# Fitting a nanobody to a ribosomal protein acetyltransferase

How can a binder cover a nonpolar patch while satisfying the charges around it? This site on [ribosomal protein bS18]-alanine N-acetyltransferase from Myxococcia poses that problem: leucines and valines lie between an acidic strand and a helix bearing both acidic and basic side chains.

Target sequence: MTHHDLPKVMDIQRVAFTNPWSFDMVQKELTQEWSTVLLVEEDGPGGVEVRGFSIFWLVTDEMHLLNVAIDHAHRRRGLGRLVIEASLEKARAHKCRIATLEVRRSNDAAIALYGSLGFRAVGMRPAYYTDNREDAVVMIKDF

Starting nanobody: QVQLQESGGGLVQAGGSLRLSCAASGNISSINAMGWYRQAPGKEREFVAAITNEGPTVYADSVKGRFTISRDNAKNTVYLQMNSLKPEDTAVYYCASMGREYWGQGTQVTVSS

Folding the sequences together gives this model.
């Protein structure tokens, strides 16, 4: 991912989340050595289109999956699974021992998807999300 | 129940191109995405690129802009077009279903300087 992809990533962020990351937060990830942004891309009439992304950190032997979003118009095409699987493969190549994430307690679809990829719930962070004080489920995958 | 067969590897000079093919056969209706992986001697197998049945793709940063993954649904075949090849691209290239359930035997790509 490069700076030229930021506008499309931000468009997806604003639609996908009630409390989206700011432009500056996503831009900062492009400059961090431990951070990766993977893009889901598709050829379209005007060229290559961004359909989704993941943002994750690889730190020592741990992967931290921070943010995943798919363009609303392109959901239910398996793209979330695709980008998460690609992200996990990068963690395997980095020799990570575990991957971790937080997800809204109400997000049954995401929790089910992560479960199908080998993540398991290990805890809760009460009132983690500031917009509605929703709990986060903490999930971990062992490699 | 699923068989994957790579072809198209070989020896090429730096800056050259190769096109790899992965033909899939058997009970392939359960495979939603296919990918290319590579393993250089003494290194871990690494992700190169993936494509869904519907067309969307993901690339590793190390190959983005040089490699293109594509598919022909009528032939149940996934391709990897590799351009601007570097000695660092030397590896055995494998196709696999995403999720790592099915793997091909691999095809050697050697890029000489």

Residues are numbered sequentially along each chain, not by an antibody scheme. All structures and effects here are computed, and none is confirmed by experiment.

Initially, the binder's CDR2 loop meets the strand and the nonpolar patch, while CDR3 and several framework residues lie against the helix. Each mutant is built from, and compared with, the best design so far, called the incumbent.

## Gly55→Arg and Val58→Ile

In CDR2, Gly55 grazes target Glu41, while Val58 rests on target Leu38, Val40, Leu82 and Ala86. These replacements leave the predicted hold far looser. The mutant cannot be placed reliably on the target, so neither change can be singled out.

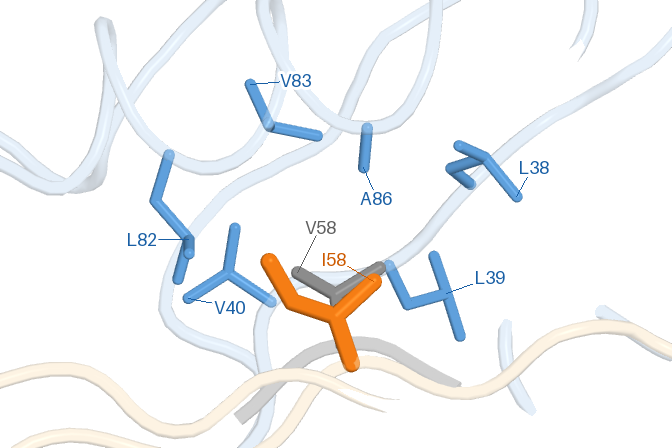
Val58→Ile overlaid on the incumbent's pose, with the old side chain gray, the new one orange, and target residues including Leu38, Val40 and Leu82 blue. In every panel, a dashed line is a polar contact in that particular model; the text follows the consensus of the predictions, so the two can differ.

## Gly99→Leu

Gly99, in CDR3, just reaches target Glu85. The predicted outcome is a large loss of affinity. No dependable binding geometry emerges; perhaps the loop needs glycine's flexibility or lacks room for leucine.

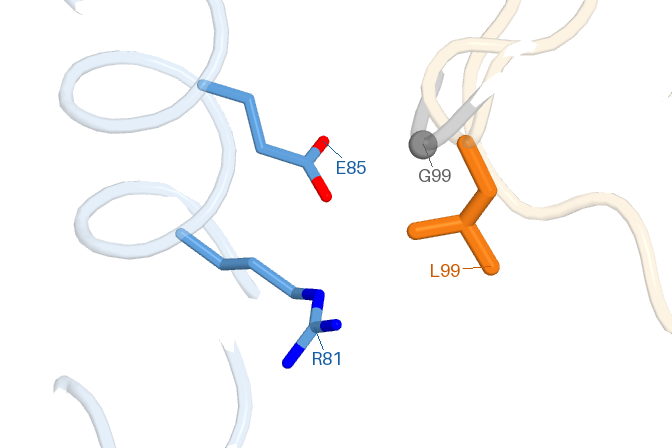
Gly99→Leu beside target Arg81 and Glu85.

## Thr57→Tyr

Thr57, in CDR2, hydrogen-bonds to the backbone of target Glu41. With tyrosine in place, the nanobody is expected to bind far better, and this mutant becomes the incumbent. Tyr57 keeps the backbone pairing, lies along target Glu41, Glu42 and Asp43, and hydrogen-bonds to Asp43. Its ring probably suits the strand by covering the carbon-rich parts of these residues while offering a hydroxyl to an acidic neighbor.

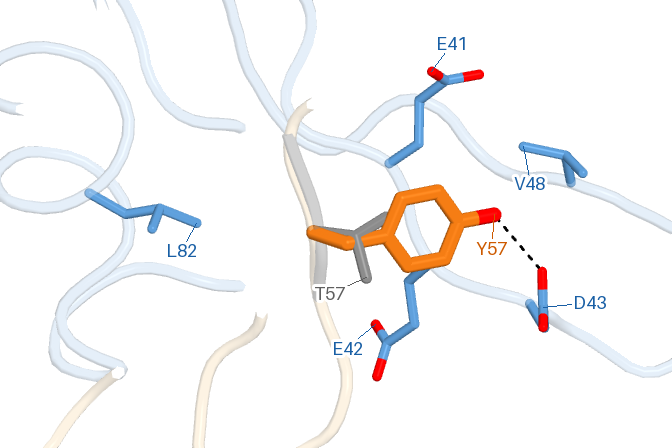
Thr57→Tyr with target Glu41, Glu42 and Asp43.

## Gly99→Tyr

In the new incumbent, the backbone of Gly99 hydrogen-bonds to target Glu85. Tyrosine loosens the modelled hold. It hydrogen-bonds to target Arg81 and contacts Glu85, but other interactions disappear, including the salt bridge from binder Glu44 to target Lys95. Accommodating the ring may shift the binder along the helix.

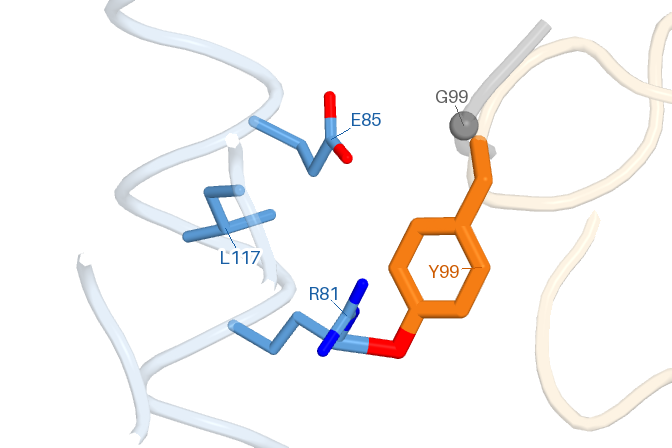
Gly99→Tyr near target Arg81, Glu85 and Leu117.

## Pro56→Phe and Gly99→Ser

Pro56, in CDR2, touches target Glu42, Arg77 and Leu79, while binder Gly99 bonds to target Glu85. The prediction is essentially unchanged affinity, so the incumbent stays. Phe56 additionally reaches target Arg51 and His74, but Ser99 only brushes Glu85, and binder Glu54 no longer lies against Arg77. Gains and losses may cancel.

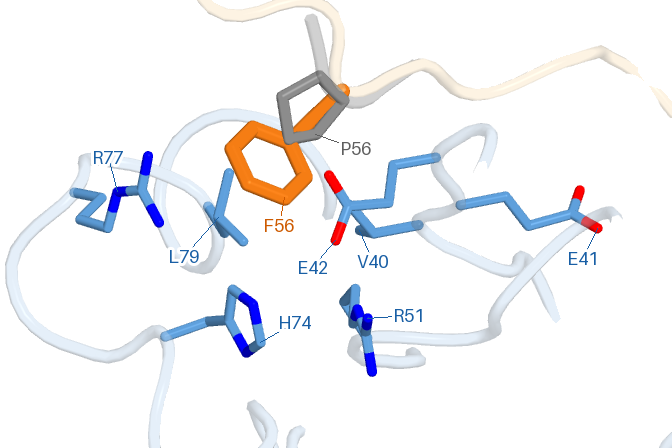
Pro56→Phe among target Glu42, Arg51, His74, Arg77 and Leu79.

## Asn32→Arg

Asn32, in CDR1, has no persistent partner on the target. With arginine there, the nanobody is expected to bind about equally well, and the replacement is dropped. Arg32 finds no lasting contact either, which probably explains the indifference.

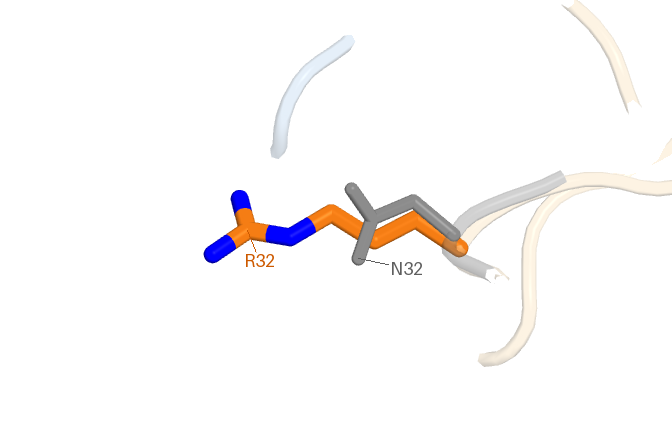
Asn32→Arg, with no target residue near enough to draw.

## Tyr57→Val

Binder Tyr57 covers the target strand from Glu41 to Asp43. Valine leaves the predicted grip far weaker. The backbone pairing and contact with Glu41 survive, but the interactions with Glu42 and Asp43 vanish, and a new salt bridge from binder Lys64 to target Asp5 does not compensate. Valine, like the original threonine, appears too short.

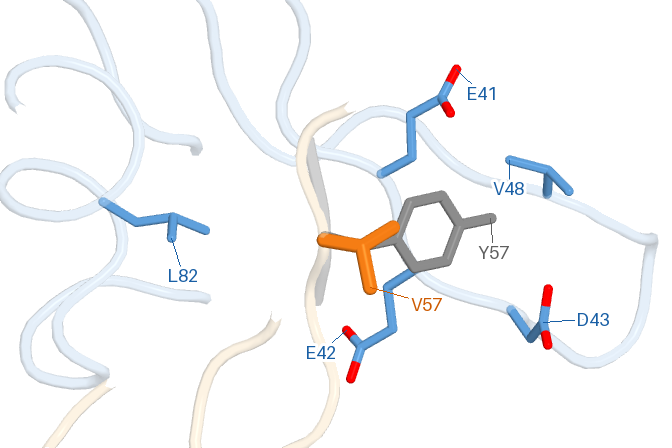
Tyr57→Val alongside target Glu41, Glu42 and Asp43.

## Thr52→Asn

Thr52, in CDR2, sits against target Leu82. The computed outcome is a gain of affinity, and Asn52 joins Tyr57 in the incumbent. Asparagine retains the Leu82 contact and hydrogen-bonds to the backbone of target Arg77, although binder Pro56 loses touch with that arginine. The amide probably reaches a partner that threonine's hydroxyl cannot.

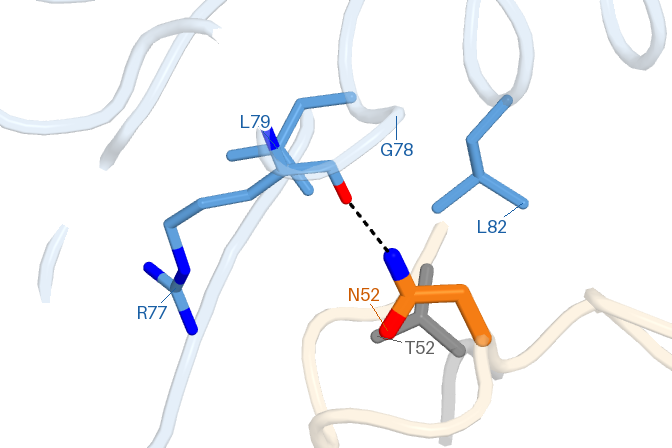
Thr52→Asn with target Arg77, Gly78, Leu79 and Leu82.

## Asn32→Arg alongside Asn52

Binder Asn32 still lacks a stable target contact. With arginine in place, predicted binding is again about the same, and the incumbent stands. Arg32 now skims target Arg77, apparently too lightly to matter.

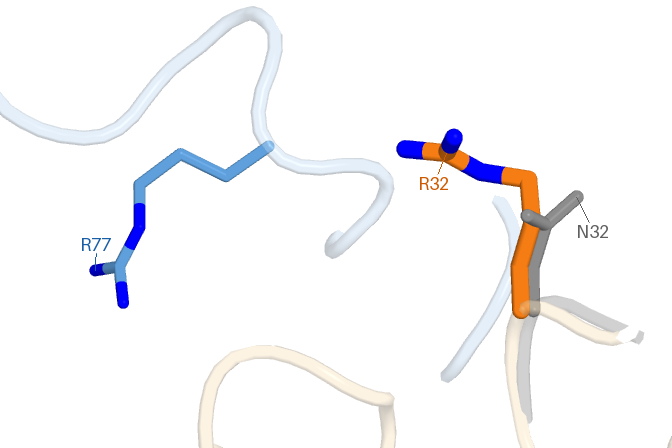
Asn32→Arg near target Arg77.

## Glu54→Leu and Tyr57→Leu

Glu54, in CDR2, forms a salt bridge with target Arg77, and binder Tyr57 lines the acidic strand. The leucines leave the modelled hold far looser, with no trustworthy pose to inspect. Leucine can supply neither the charge nor the hydroxyl, a plausible cause, though the separate costs are unknown.

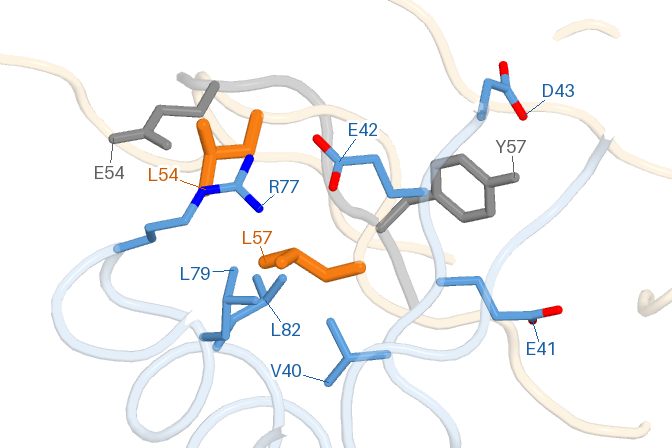
Glu54→Leu and Tyr57→Leu overlaid on the incumbent's pose, near target Glu41, Asp43 and Arg77.

## Pro56→Ser and Tyr57→Met

Binder Pro56 now touches target Glu42 and Leu79, while Tyr57 spans target Glu41 to Asp43. A large loss of affinity is predicted. Ser56 hydrogen-bonds to Glu42 but leaves Leu79, Met57 misses Asp43, and binder Asn52 loses its bond to target Arg77. These losses seem to outweigh contacts gained elsewhere.

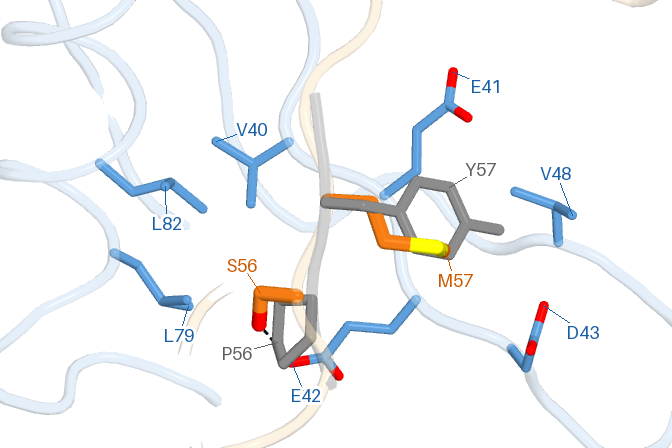
Pro56→Ser and Tyr57→Met with target Glu41, Glu42, Asp43 and Leu79.

## Pro56→Phe and Gly99→Ser alongside Asn52

Binder Pro56 contacts target Glu42 and Leu79, and Gly99 lightly meets target Glu85. With this pair in place, the nanobody is now expected to bind better, and both replacements are carried forward. Phe56 adds target Arg51, His74 and Arg77 to proline's contacts, while Ser99 remains marginal.

Why does the same pair fare differently? This time the ring restores an Arg77 contact that proline has lost, and binder Glu54 keeps its own. That suggests Phe56 contributes, but neither replacement is tested alone.

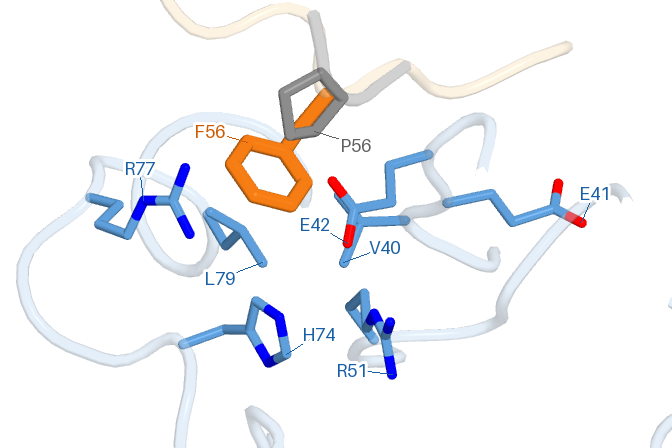
Pro56→Phe surrounded by target Glu42, Arg51, His74, Arg77 and Leu79.

## Asn52→Asp and Phe56→Tyr

Binder Asn52 bonds to the backbone of target Arg77, which Phe56 also touches along with Arg51 and His74. The replacements leave the computed hold far looser. Tyr56 keeps the same neighbors, but Asp52 loses the hydrogen bond, and binder Glu54 stops resting against Arg77. A charged aspartate cannot donate to a backbone carbonyl, a likely explanation, although the added hydroxyl may also carry a cost.

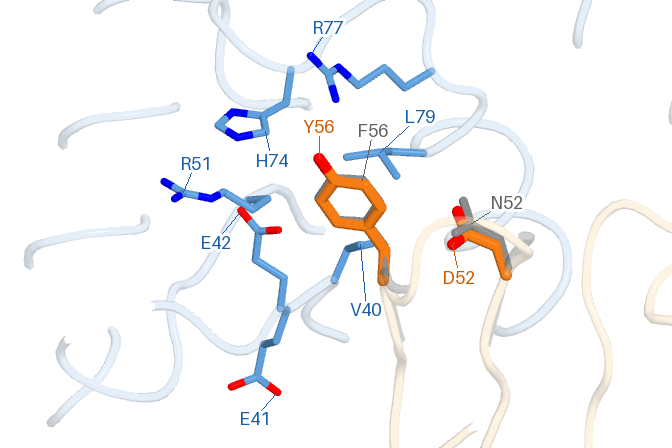
Asn52→Asp and Phe56→Tyr near target Arg51, His74 and Arg77.

## Arg100→His

Arg100, in CDR3, forms a salt bridge with target Glu89 while lying against the like-charged target Arg92. The predicted result is a loss of affinity. His100 touches and hydrogen-bonds to Glu89, but the salt bridge and the Arg92 contact are gone. Arginine's charge and reach apparently outweigh the nearby repulsion.

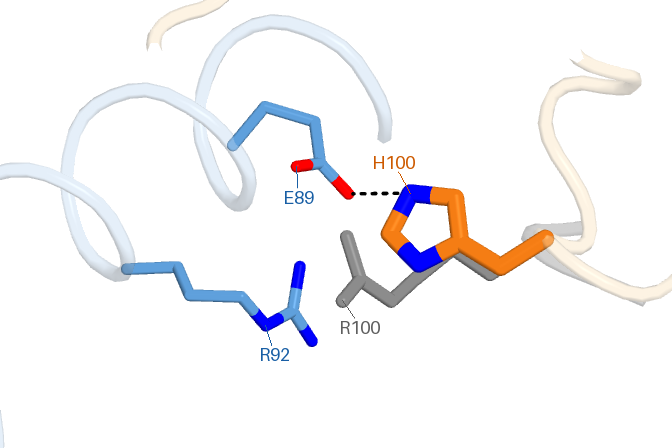
Arg100→His facing target Glu89 and Arg92.

## Ala50→Asp and Tyr57→Ile

Ala50, in CDR2, scarcely reaches target Leu82, and binder Tyr57 runs along the acidic strand. With both replaced, the nanobody is expected to bind far worse. Ile57 keeps only the backbone pairing, while Asp50 presses a charge against nonpolar Leu82. Either could be costly, and new framework salt bridges to the target helix do not rescue the mutant.

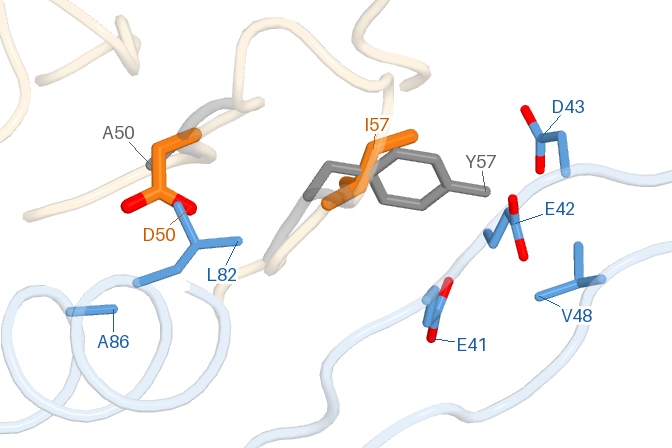
Ala50→Asp and Tyr57→Ile with target Glu41, Asp43 and Leu82.

## Tyr57→Ala and Val58→Met

Binder Tyr57 covers the strand, and Val58 sits in the target's nonpolar patch, now including Val83. These replacements make the predicted grip far weaker, and no reliable complex results. Removing the ring probably hurts, as it does with Val57; methionine may also crowd the patch.

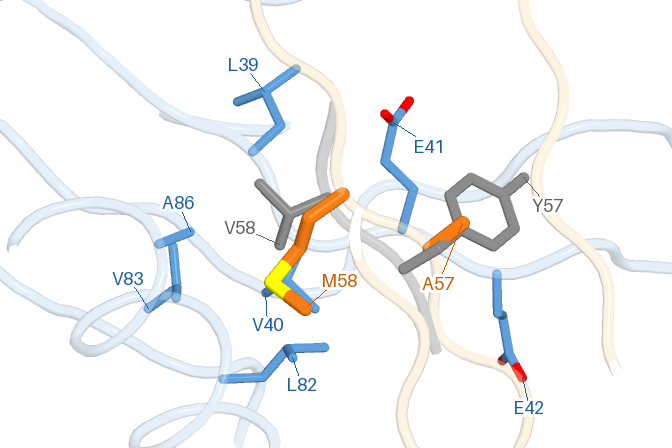
Tyr57→Ala and Val58→Met overlaid on the incumbent's pose, near target Val40, Glu41, Leu82 and Val83.

## Tyr57→His and Met98→Lys

Binder Tyr57 extends to target Asp43, while Met98, in CDR3, leans on target Glu85. The computed outcome is a large loss of affinity. His57 engages only target Glu41, suggesting that an aromatic ring alone is insufficient. Lys98 still touches Glu85 but brings its positive charge near target Arg81, a possible further penalty.

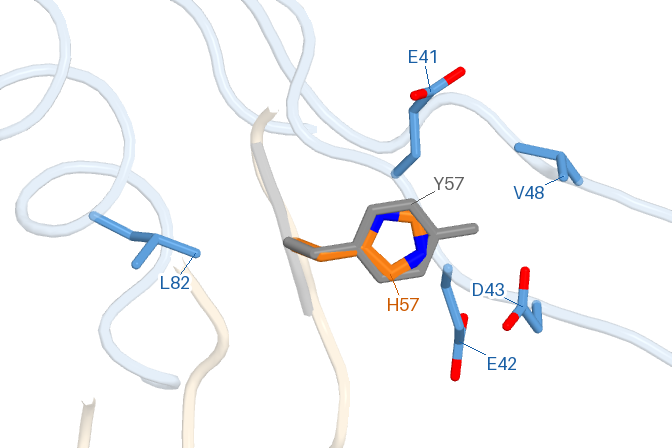
Tyr57→His beside target Glu41, Glu42 and Asp43.

## The resulting design

The best design carries Thr52→Asn, Pro56→Phe, Thr57→Tyr and Gly99→Ser. Its interface is modelled with confidence, and it is predicted to bind far better than the starting nanobody.

Final sequence: QVQLQESGGGLVQAGGSLRLSCAASGNISSINAMGWYRQAPGKEREFVAAINNEGFYVYADSVKGRFTISRDNAKNTVYLQMNSLKPEDTAVYYCASMSREYWGQGTQVTVSS

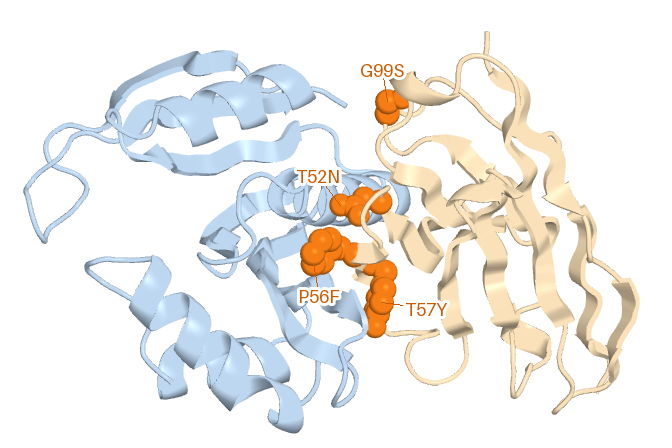
The whole complex, with the target pale blue, the binder pale orange, and side chains that differ from the start as orange spheres.

## What this target wants from a binder

The predictions favor an interface centered on CDR2. The clearest preference is for tyrosine at binder position 57, pairing with the backbone of target Glu41 and reaching Asp43. Position 52 favors asparagine, a neutral hydrogen-bond donor for the backbone of target Arg77. In that setting, phenylalanine at 56, accompanied by serine at 99, is favored and spreads across target Arg51, His74 and Leu79.

Around this core, the favored design keeps a compact valine at 58 on the nonpolar patch and arginine at 100 opposite target Glu89. Binder Glu44, Glu54 and Lys64 pair with target Lys95, Arg77 and Glu41, respectively, although their individual worth is untested.

The predictions argue against giving up Tyr57 or Arg100, and against bulky residues at 99. More tentatively, because these changes occur only in pairs, they discourage acids at 50 or 52 beside target Leu82, and larger side chains at 58.